Target, a helix-turn-helix transcriptional regulator from Pseudomonas (possibly just one domain of it): MEYAQALGSAFRSLRLQLNLTQQDFLPTTSISTISRIERGEMNPTLPVIEKLAKVMGVDPLVILVLAAARRDGSEEGKAVIARIEGHLRMLGRFE

Starting binder, an 87-residue minibinder: NVEELKRELEEFGKKLEDLEKRDVTEKEVQEMLIEIQRIGDELFLLAEHDKSARVRRRAEELGKKASEYNDRSLAVADRYAKWIASQ

Predicted complex (target, then binder):
């Protein structure tokens, strides 16, 4: 699965879980832009991801973790978080 | 139910063809976009989560048609916005 498709699917799934519509992201992000992101037709920039996360009331890393999970074939973040922790421990940055 | 969503999508397609051919109101544009998004979102959830592989595959196929209708609906909305800007 391509990264943009994984990100779009993760974002769409999360939006629906939170009972949000595409219109709830107005005026900061247009309906056209939300639709393209959700279909994997564009890669949003990190500032755009931060804006989306703010509307959703979640940390922007939640969106990225769930996107990474979908690339692994899962909707769950546990394996991604474990992998990130493992890398941070290898780097001596997890205490 | 995937069969109900198929009927709704077909009915939406007929409404979309009419809206593409005439001047539209702001309310019609708003309602059109909300309706196709709902149908598309319900198809997405079925394609992701239904127990039946046949239903998931069917919902995925219908979801592609819903995406086409969504793009066409956005074009109608853009035409309305351009008309308003020209007044």
């Amino acid at each position: 699965m391509e990264y943009a498709q994984a990100l779009g699917s993760a974002f769409r799934s999360l939006r629906l879980q939170l009972n949000l519509t595409q219109q709830d992201f107005l005026p900061t992000t247009s309906i056209s832009t939300i639709s393209r992101i959700e279909r994997g037709e564009m890669n949003p920039t990190l500032p755009v991801i931060e804006k989306l996360a703010k509307v959703m009331g979640v940390d922007p890393l939640v969106i990225l973790v769930l996107a990474a999970a979908r690339r692994d074939g899962s909707e769950e973040g546990k394996a991604v978080i474990a992998r990130i922790e493992g890398h941070l421990r290898m780097l001596g940055r997890f205490e | 139910n995937v069969e109900e969503l198929k009927r709704e999508l077909e009915e939406f397609g007929k409404k979309l063809e009419d809206l593409e051919k005439r001047d539209v109101t702001e309310k019609e544009v708003q309602e059109m976009l909300i309706e196709i998004q709902r149908i598309g979102d319900e198809l997405f959830l079925l394609a992701e989560h239904d127990k039946s592989a046949r239903v998931r595959r069917r919902a995925e196929e219908l979801g592609k048609k819903a995406s086409e209708y969504n793009d066409r609906s956005l074009a109608v909305a853009d035409r309305y916005a351009k008309w308003i800007a020209s007044q």

The site was a mostly helical, arginine-rich surface of the target. In the starting model, the binder's second helix lay against target residues R12, S13, R15 and L16, reaching Q22 on one side and R70 and E75 on the other. The binder's third helix met target S32 and R39. Nothing here was tested at the bench: the structures and all effects on binding are computed predictions. Each mutant was built on, and compared with, the best design available at that point, which I'll call the template.

The first mutation was E to H at position 48, in the binder's second helix. E48 formed a salt bridge with target R70, while also sitting near the similarly negative target E75. The binder carrying this mutation was predicted to underperform the template. It could not be placed on the target with any confidence, so there were no new contacts to interpret. Possibly a bulky, fairly rigid imidazole ring was a poor fit beside R70, but that is a guess. The template kept E48.

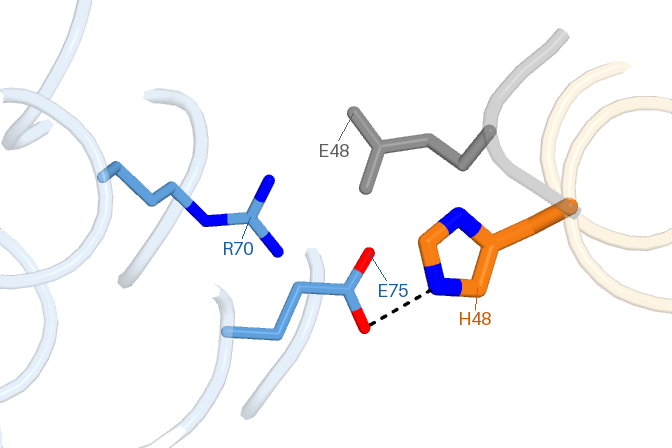
E to H at binder position 48 near target R70 and E75, with the old side chain in gray, the new one in orange and target residues in blue. Here and below, any dashes link polar atoms that lie close in one sampled model; the description keeps to bonds found in a majority of the models.

Next came L to D at position 45, about one turn back along the same helix, where the leucine rested against target L16. With this mutation made, the model expected the binder to bind worse. D45 had no lasting contact with the target. Binder Q37 picked up hydrogen bonds to target R15 and the backbone of Q22, but the mutant lost out even so. The likely problem was trading a leucine-to-leucine contact for a short, charged group that prefers water to a greasy neighbor. L45 stayed.

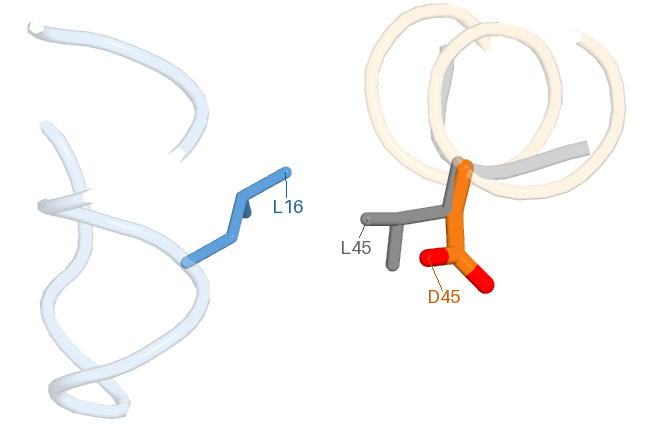
L to D at binder position 45, shown with target L16.

H to F was then tried at position 49, also in the second helix, where the histidine only grazed target E75. The phenylalanine variant showed poorer predicted binding. Its ring did settle against E75, so closer contact alone was not enough. A carboxylate is best served by water or a hydrogen bond donor, and phenylalanine probably crowded it without offering either. The mutation was dropped.

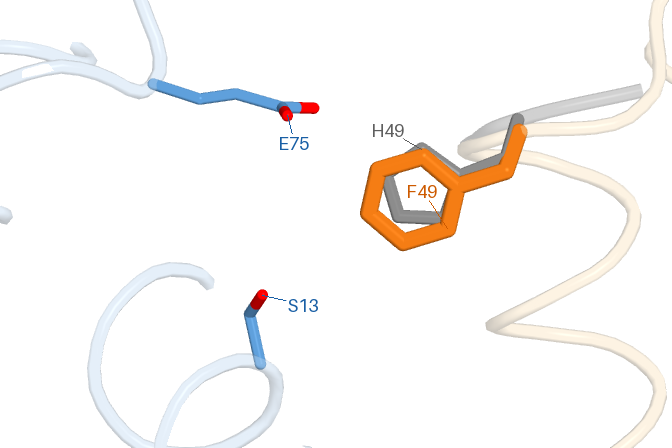
H to F at binder position 49, with target S13 and E75.

Over on the binder's third helix, S to N at position 67 replaced a serine that made only glancing contact with target R39. Applied to the template, this mutation strongly favored binding in the prediction. N67 lay against R39, and its backbone formed a hydrogen bond with that arginine. Other contacts appeared too: binder Q37 hydrogen bonded to the backbone of target Q22, the backbone of binder G40 bonded to target R12, and binder L74 reached target I31. Since the gains were spread over both helices, the somewhat larger polar side chain may have helped the whole binder seat better. This mutant became the template.

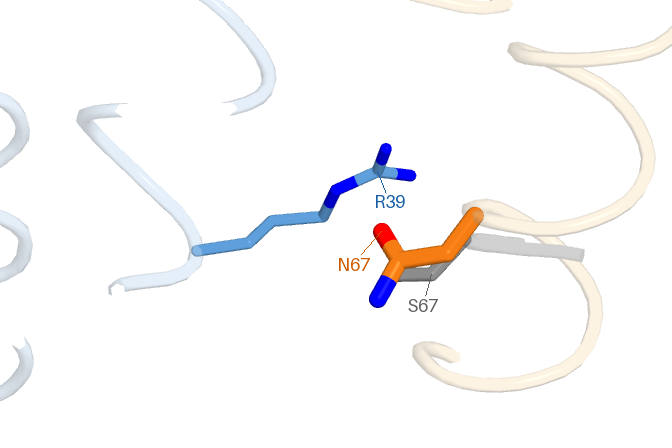
S to N at binder position 67, beside target R39.

The next mutant had D to E at position 41, in the second helix. D41 made salt bridges with target R12 and R15 and touched L16, with the target's negative E38 close by. Predicted binding suffered badly, and the model found no reliable arrangement for the complex. Glutamate keeps the charge and adds just one methylene, which suggested that the exact reach of the carboxylate mattered here. With no trustworthy structure, though, this mutant could not show how. D41 was retained.

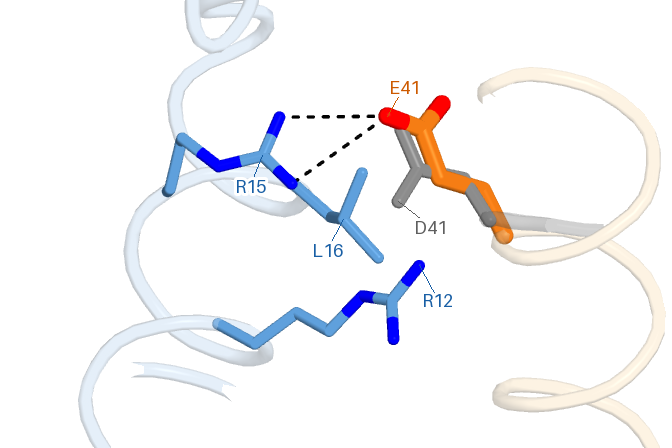
D to E at binder position 41, with target R12, R15 and L16.

Position 48 was changed again, this time E to Q, removing the charge from the residue that paired with target R70 and lay near E75. Under this mutation, the predicted affinity hardly moved. Q48 held on to R70 through a hydrogen bond in place of the salt bridge. One reasonable reading is that the amide gave up some attraction to R70 but also escaped the repulsion from E75, and the two effects roughly canceled. The template was left as it was.

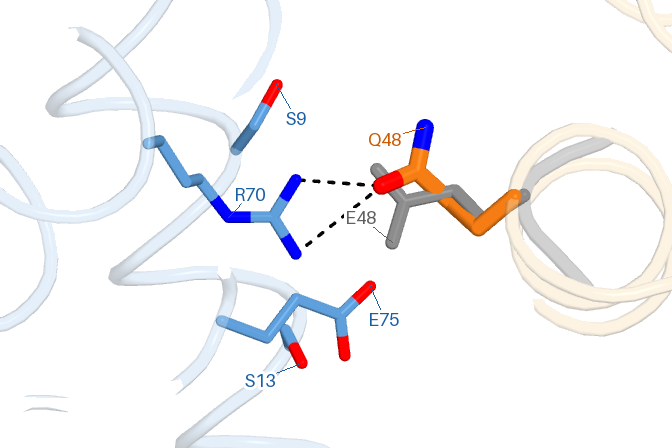
E to Q at binder position 48, among target S9, S13, R70 and E75.

Then came N to Q at position 70 of the binder's third helix, where the asparagine hydrogen bonded to target S35. The binder carrying glutamine outperformed the template in predicted binding. Q70 kept the bond to S35 and added hydrogen bonds to target Q22 and R39. An amide can both donate and accept, and the extra methylene presumably brought it within range of partners that asparagine could not reach. The mutation was carried forward, giving a template with N67 and Q70.

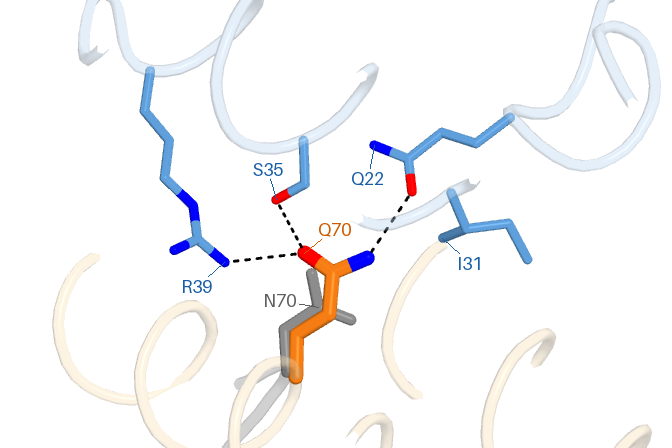
N to Q at binder position 70, with target Q22, I31, S35 and R39.

E to D at position 3 shortened a residue in the binder's first helix that had no persistent contact with the target. With aspartate there, the binder was expected to bind about equally well. D3 did not engage the target either, and a swap that preserved the charge away from the interface presumably had little to act on. E3 remained.

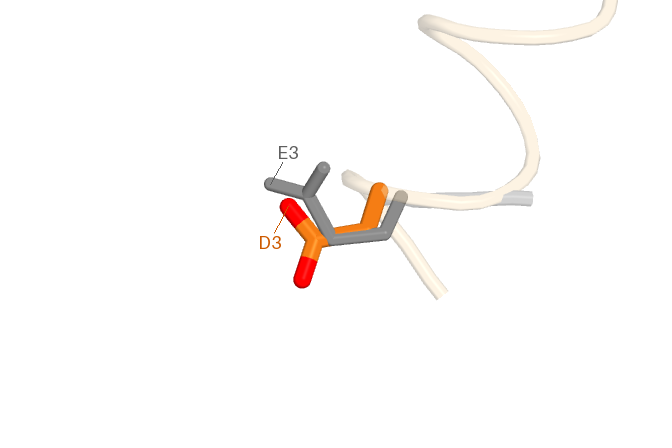
E to D at binder position 3, with no target residue near enough to be drawn.

The following mutant was D to N at position 71, in the third helix, where the aspartate formed a salt bridge with target R39. The asparagine variant showed weaker binding in the model. N71 still hydrogen bonded to R39, but the charge pairing was gone, as was the bond from the backbone of binder N67 to the same arginine. I would infer that the carboxylate both attracted R39 and held it in position for neighboring binder residues, something a neutral amide of the same size did less well. The template kept D71.

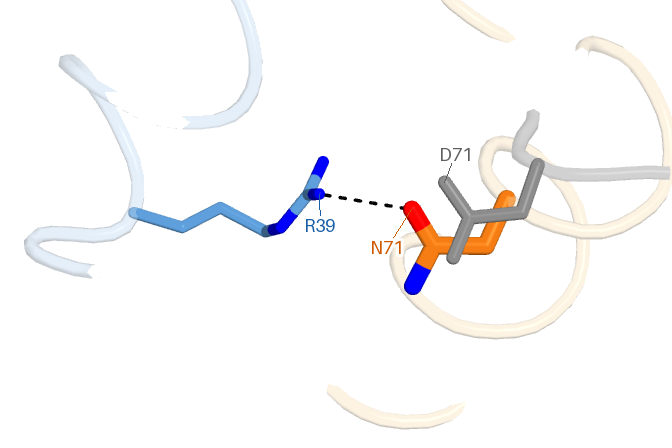
D to N at binder position 71, next to target R39.

Back on the second helix, F to H at position 44 replaced a ring that lay across target R12, S13 and L16. Introduced into the template, this mutation was predicted to disfavor binding. H44 touched R12 but no longer S13 or L16. Histidine is also flat and aromatic, but it is smaller and more polar, and it probably could not cover this patch or offer L16 a good nonpolar face. It was not kept.

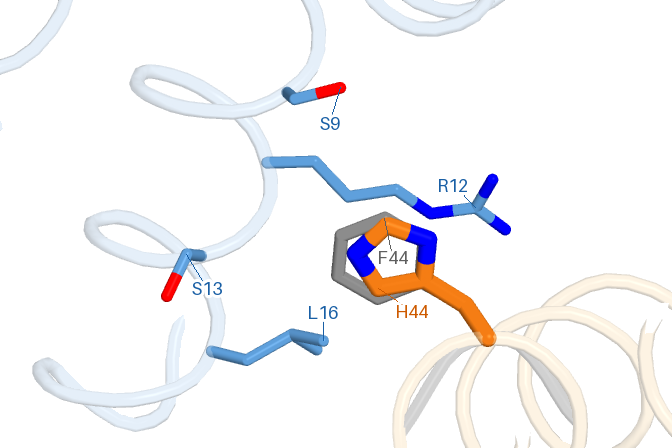
F to H at binder position 44, with target S9, R12, S13 and L16.

D to E at position 41 came up again, now on the template that included Q70. As before, the aspartate bridged target R12 and R15, touched L16 and sat near E38. Computed binding again fell sharply, but this time there was a structure to read. E41 kept the salt bridge to R15 and the contact with L16, while losing the bridge to R12. The backbone bond from binder G40 to R12 disappeared as well. The longer side chain apparently put the charge in the wrong place to serve both arginines, which would fit the earlier result too. D41 stayed.

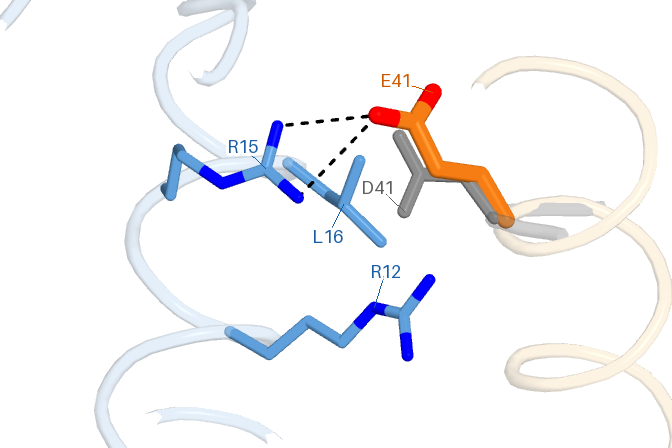
D to E at binder position 41 on the Q70 template, with target R12, R15 and L16.

L to M at position 74 altered the third-helix residue that nestled against target I31 and S32. Under this mutation, the modelled affinity moved downward. M74 touched the same target residues, so the contacts did not explain the drop. Methionine is more flexible than leucine and may have cost more to hold in place, but that is speculation. L74 was retained.

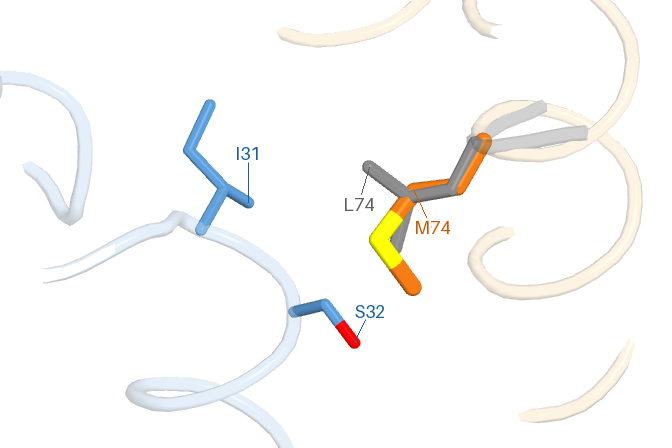
L to M at binder position 74, against target I31 and S32.

E to D at position 48 shortened the acid that sat between target R70 and E75. The binder carrying aspartate roughly matched the template in predicted binding. D48 preserved both the salt bridge to R70 and the unfavorable closeness to E75. Unlike position 41, this spot seemed to tolerate a change in length, perhaps because the long arginine side chain could adjust. The template did not change.

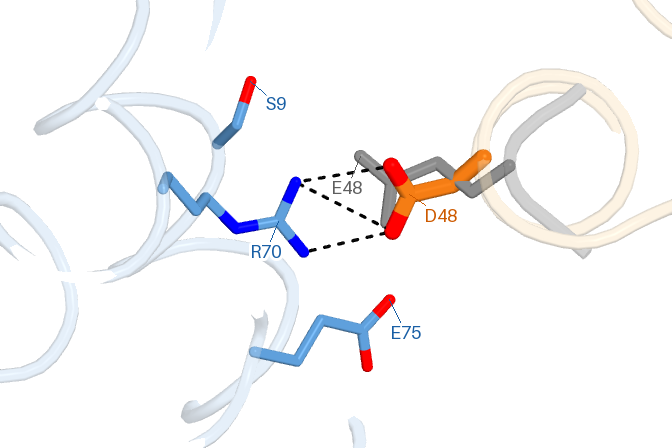
E to D at binder position 48, with target S9, R70 and E75.

E to Q at position 48 was then repeated on the Q70 template, where the glutamate was still paired with target R70 and still near E75. With the amide in place, the model expected about the same binding. Q48 once more hydrogen bonded to R70. Taken with the aspartate result, this suggested that a small or flexible polar partner for R70 was sufficient, charged or not, although histidine had not been accommodated. E48 was kept.

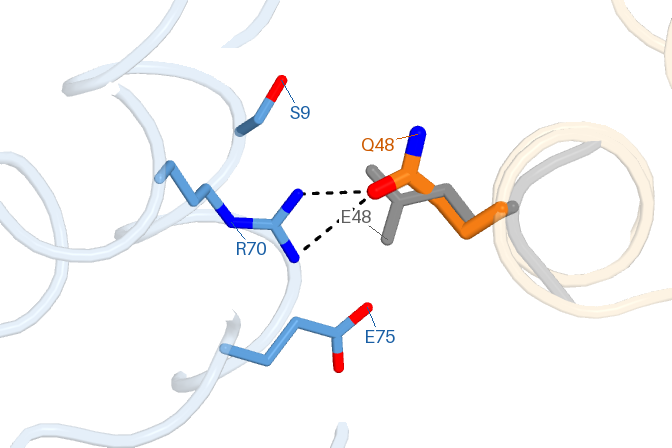
E to Q at binder position 48 on the Q70 template, with target S9, R70 and E75.

N to L at position 67 replaced the asparagine that lay against target R39 and bonded to it through its backbone. The leucine variant showed far poorer predicted binding. L67 still touched R39, but the hydrogen bond was lost. Leucine has the same backbone atoms, so the effect was presumably indirect, with a bulkier nonpolar side chain shifting the arginine or the helix. Serine had lacked that bond too, so the position seemed to need both enough size and polarity. N67 remained.

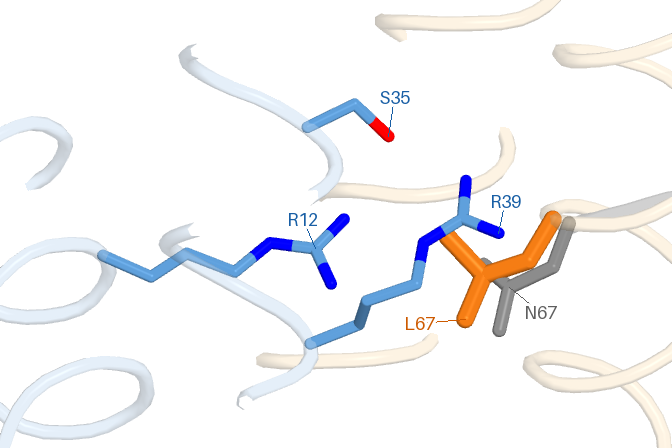
N to L at binder position 67, with target R12, S35 and R39.

Q to N at position 37 shortened a second-helix residue that rested on target Q22, hydrogen bonded to its backbone and also bonded to target Q23. Applied to the template, the mutation worked against binding in the calculation. N37 stayed in contact with Q22 but made neither hydrogen bond. This looked like the position 70 result in reverse: the same amide, one methylene shorter, probably fell short of its partners. The template kept Q37.

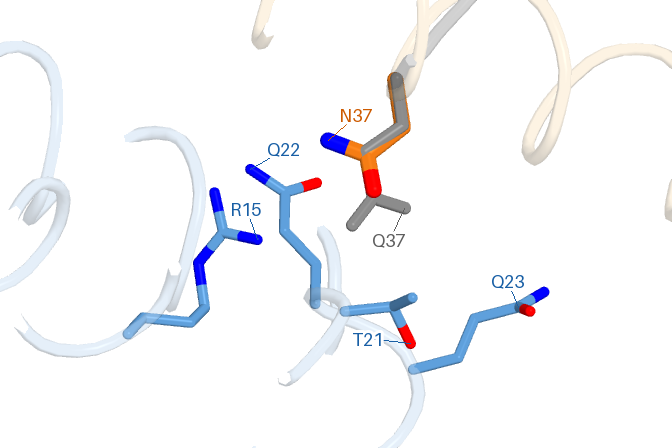
Q to N at binder position 37, with target R15, T21, Q22 and Q23.

F to L at position 44 exchanged the ring spanning target R12, S13 and L16 for an aliphatic side chain. Here predicted binding suffered heavily. L44 contacted only R12, and the backbone of binder G40 lost its hydrogen bond to that arginine. Hydrophobicity alone was evidently not enough. Since histidine had also lost S13 and L16, the patch most likely needed a side chain that was broad, flat and nonpolar all at once. F44 was retained.

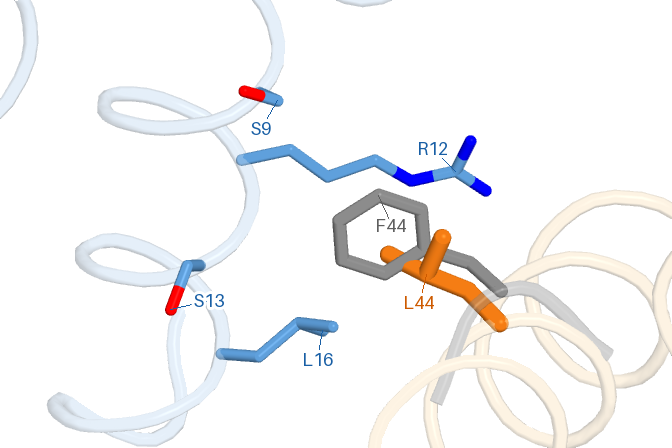
F to L at binder position 44, with target S9, R12, S13 and L16.

The best design overall carried just two mutations, S to N at position 67 and N to Q at position 70. It was predicted to bind far better than the starting binder, and its interface was modelled with confidence.

Final binder: NVEELKRELEEFGKKLEDLEKRDVTEKEVQEMLIEIQRIGDELFLLAEHDKSARVRRRAEELGKKANEYQDRSLAVADRYAKWIASQ

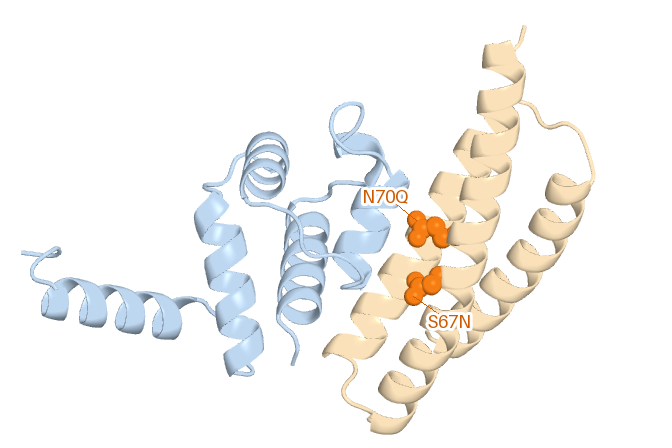
The whole final complex, with the target in pale blue, the binder in pale orange and the side chains that differ from the start as orange spheres.

For anyone designing against this target, the predictions favored careful handling of two arginine-centered patches. At target R12, S13, R15 and L16, they favored aspartate at binder position 41 to bridge both arginines, phenylalanine at 44 to cover the surface and leucine at 45 against L16, with the backbone of G40 bonding to R12. Around target R39, they favored a polar cluster: asparagine at 67, a negative charge at 71, and glutamine at 70 to reach Q22 and S35 as well. Toward the edges, glutamine at 37 suited target Q22 and Q23, and leucine at 74 suited I31 and S32. Position 48 was more forgiving, with E, D and Q all serving target R70. At 49, histidine, which hydrogen bonded to target E75 in the final model, was preferred to a nonpolar ring.

The changes the predictions penalized most were lengthening the acid at 41, putting leucine in place of the ring at 44, and making 67 nonpolar. They also argued against histidine at 44 or 48, an acid at 45, neutralizing 71, shortening 37 and methionine at 74. Several of these look conservative on paper, but on this surface the modelled binding depended on a side chain's reach and shape as well as its chemical class.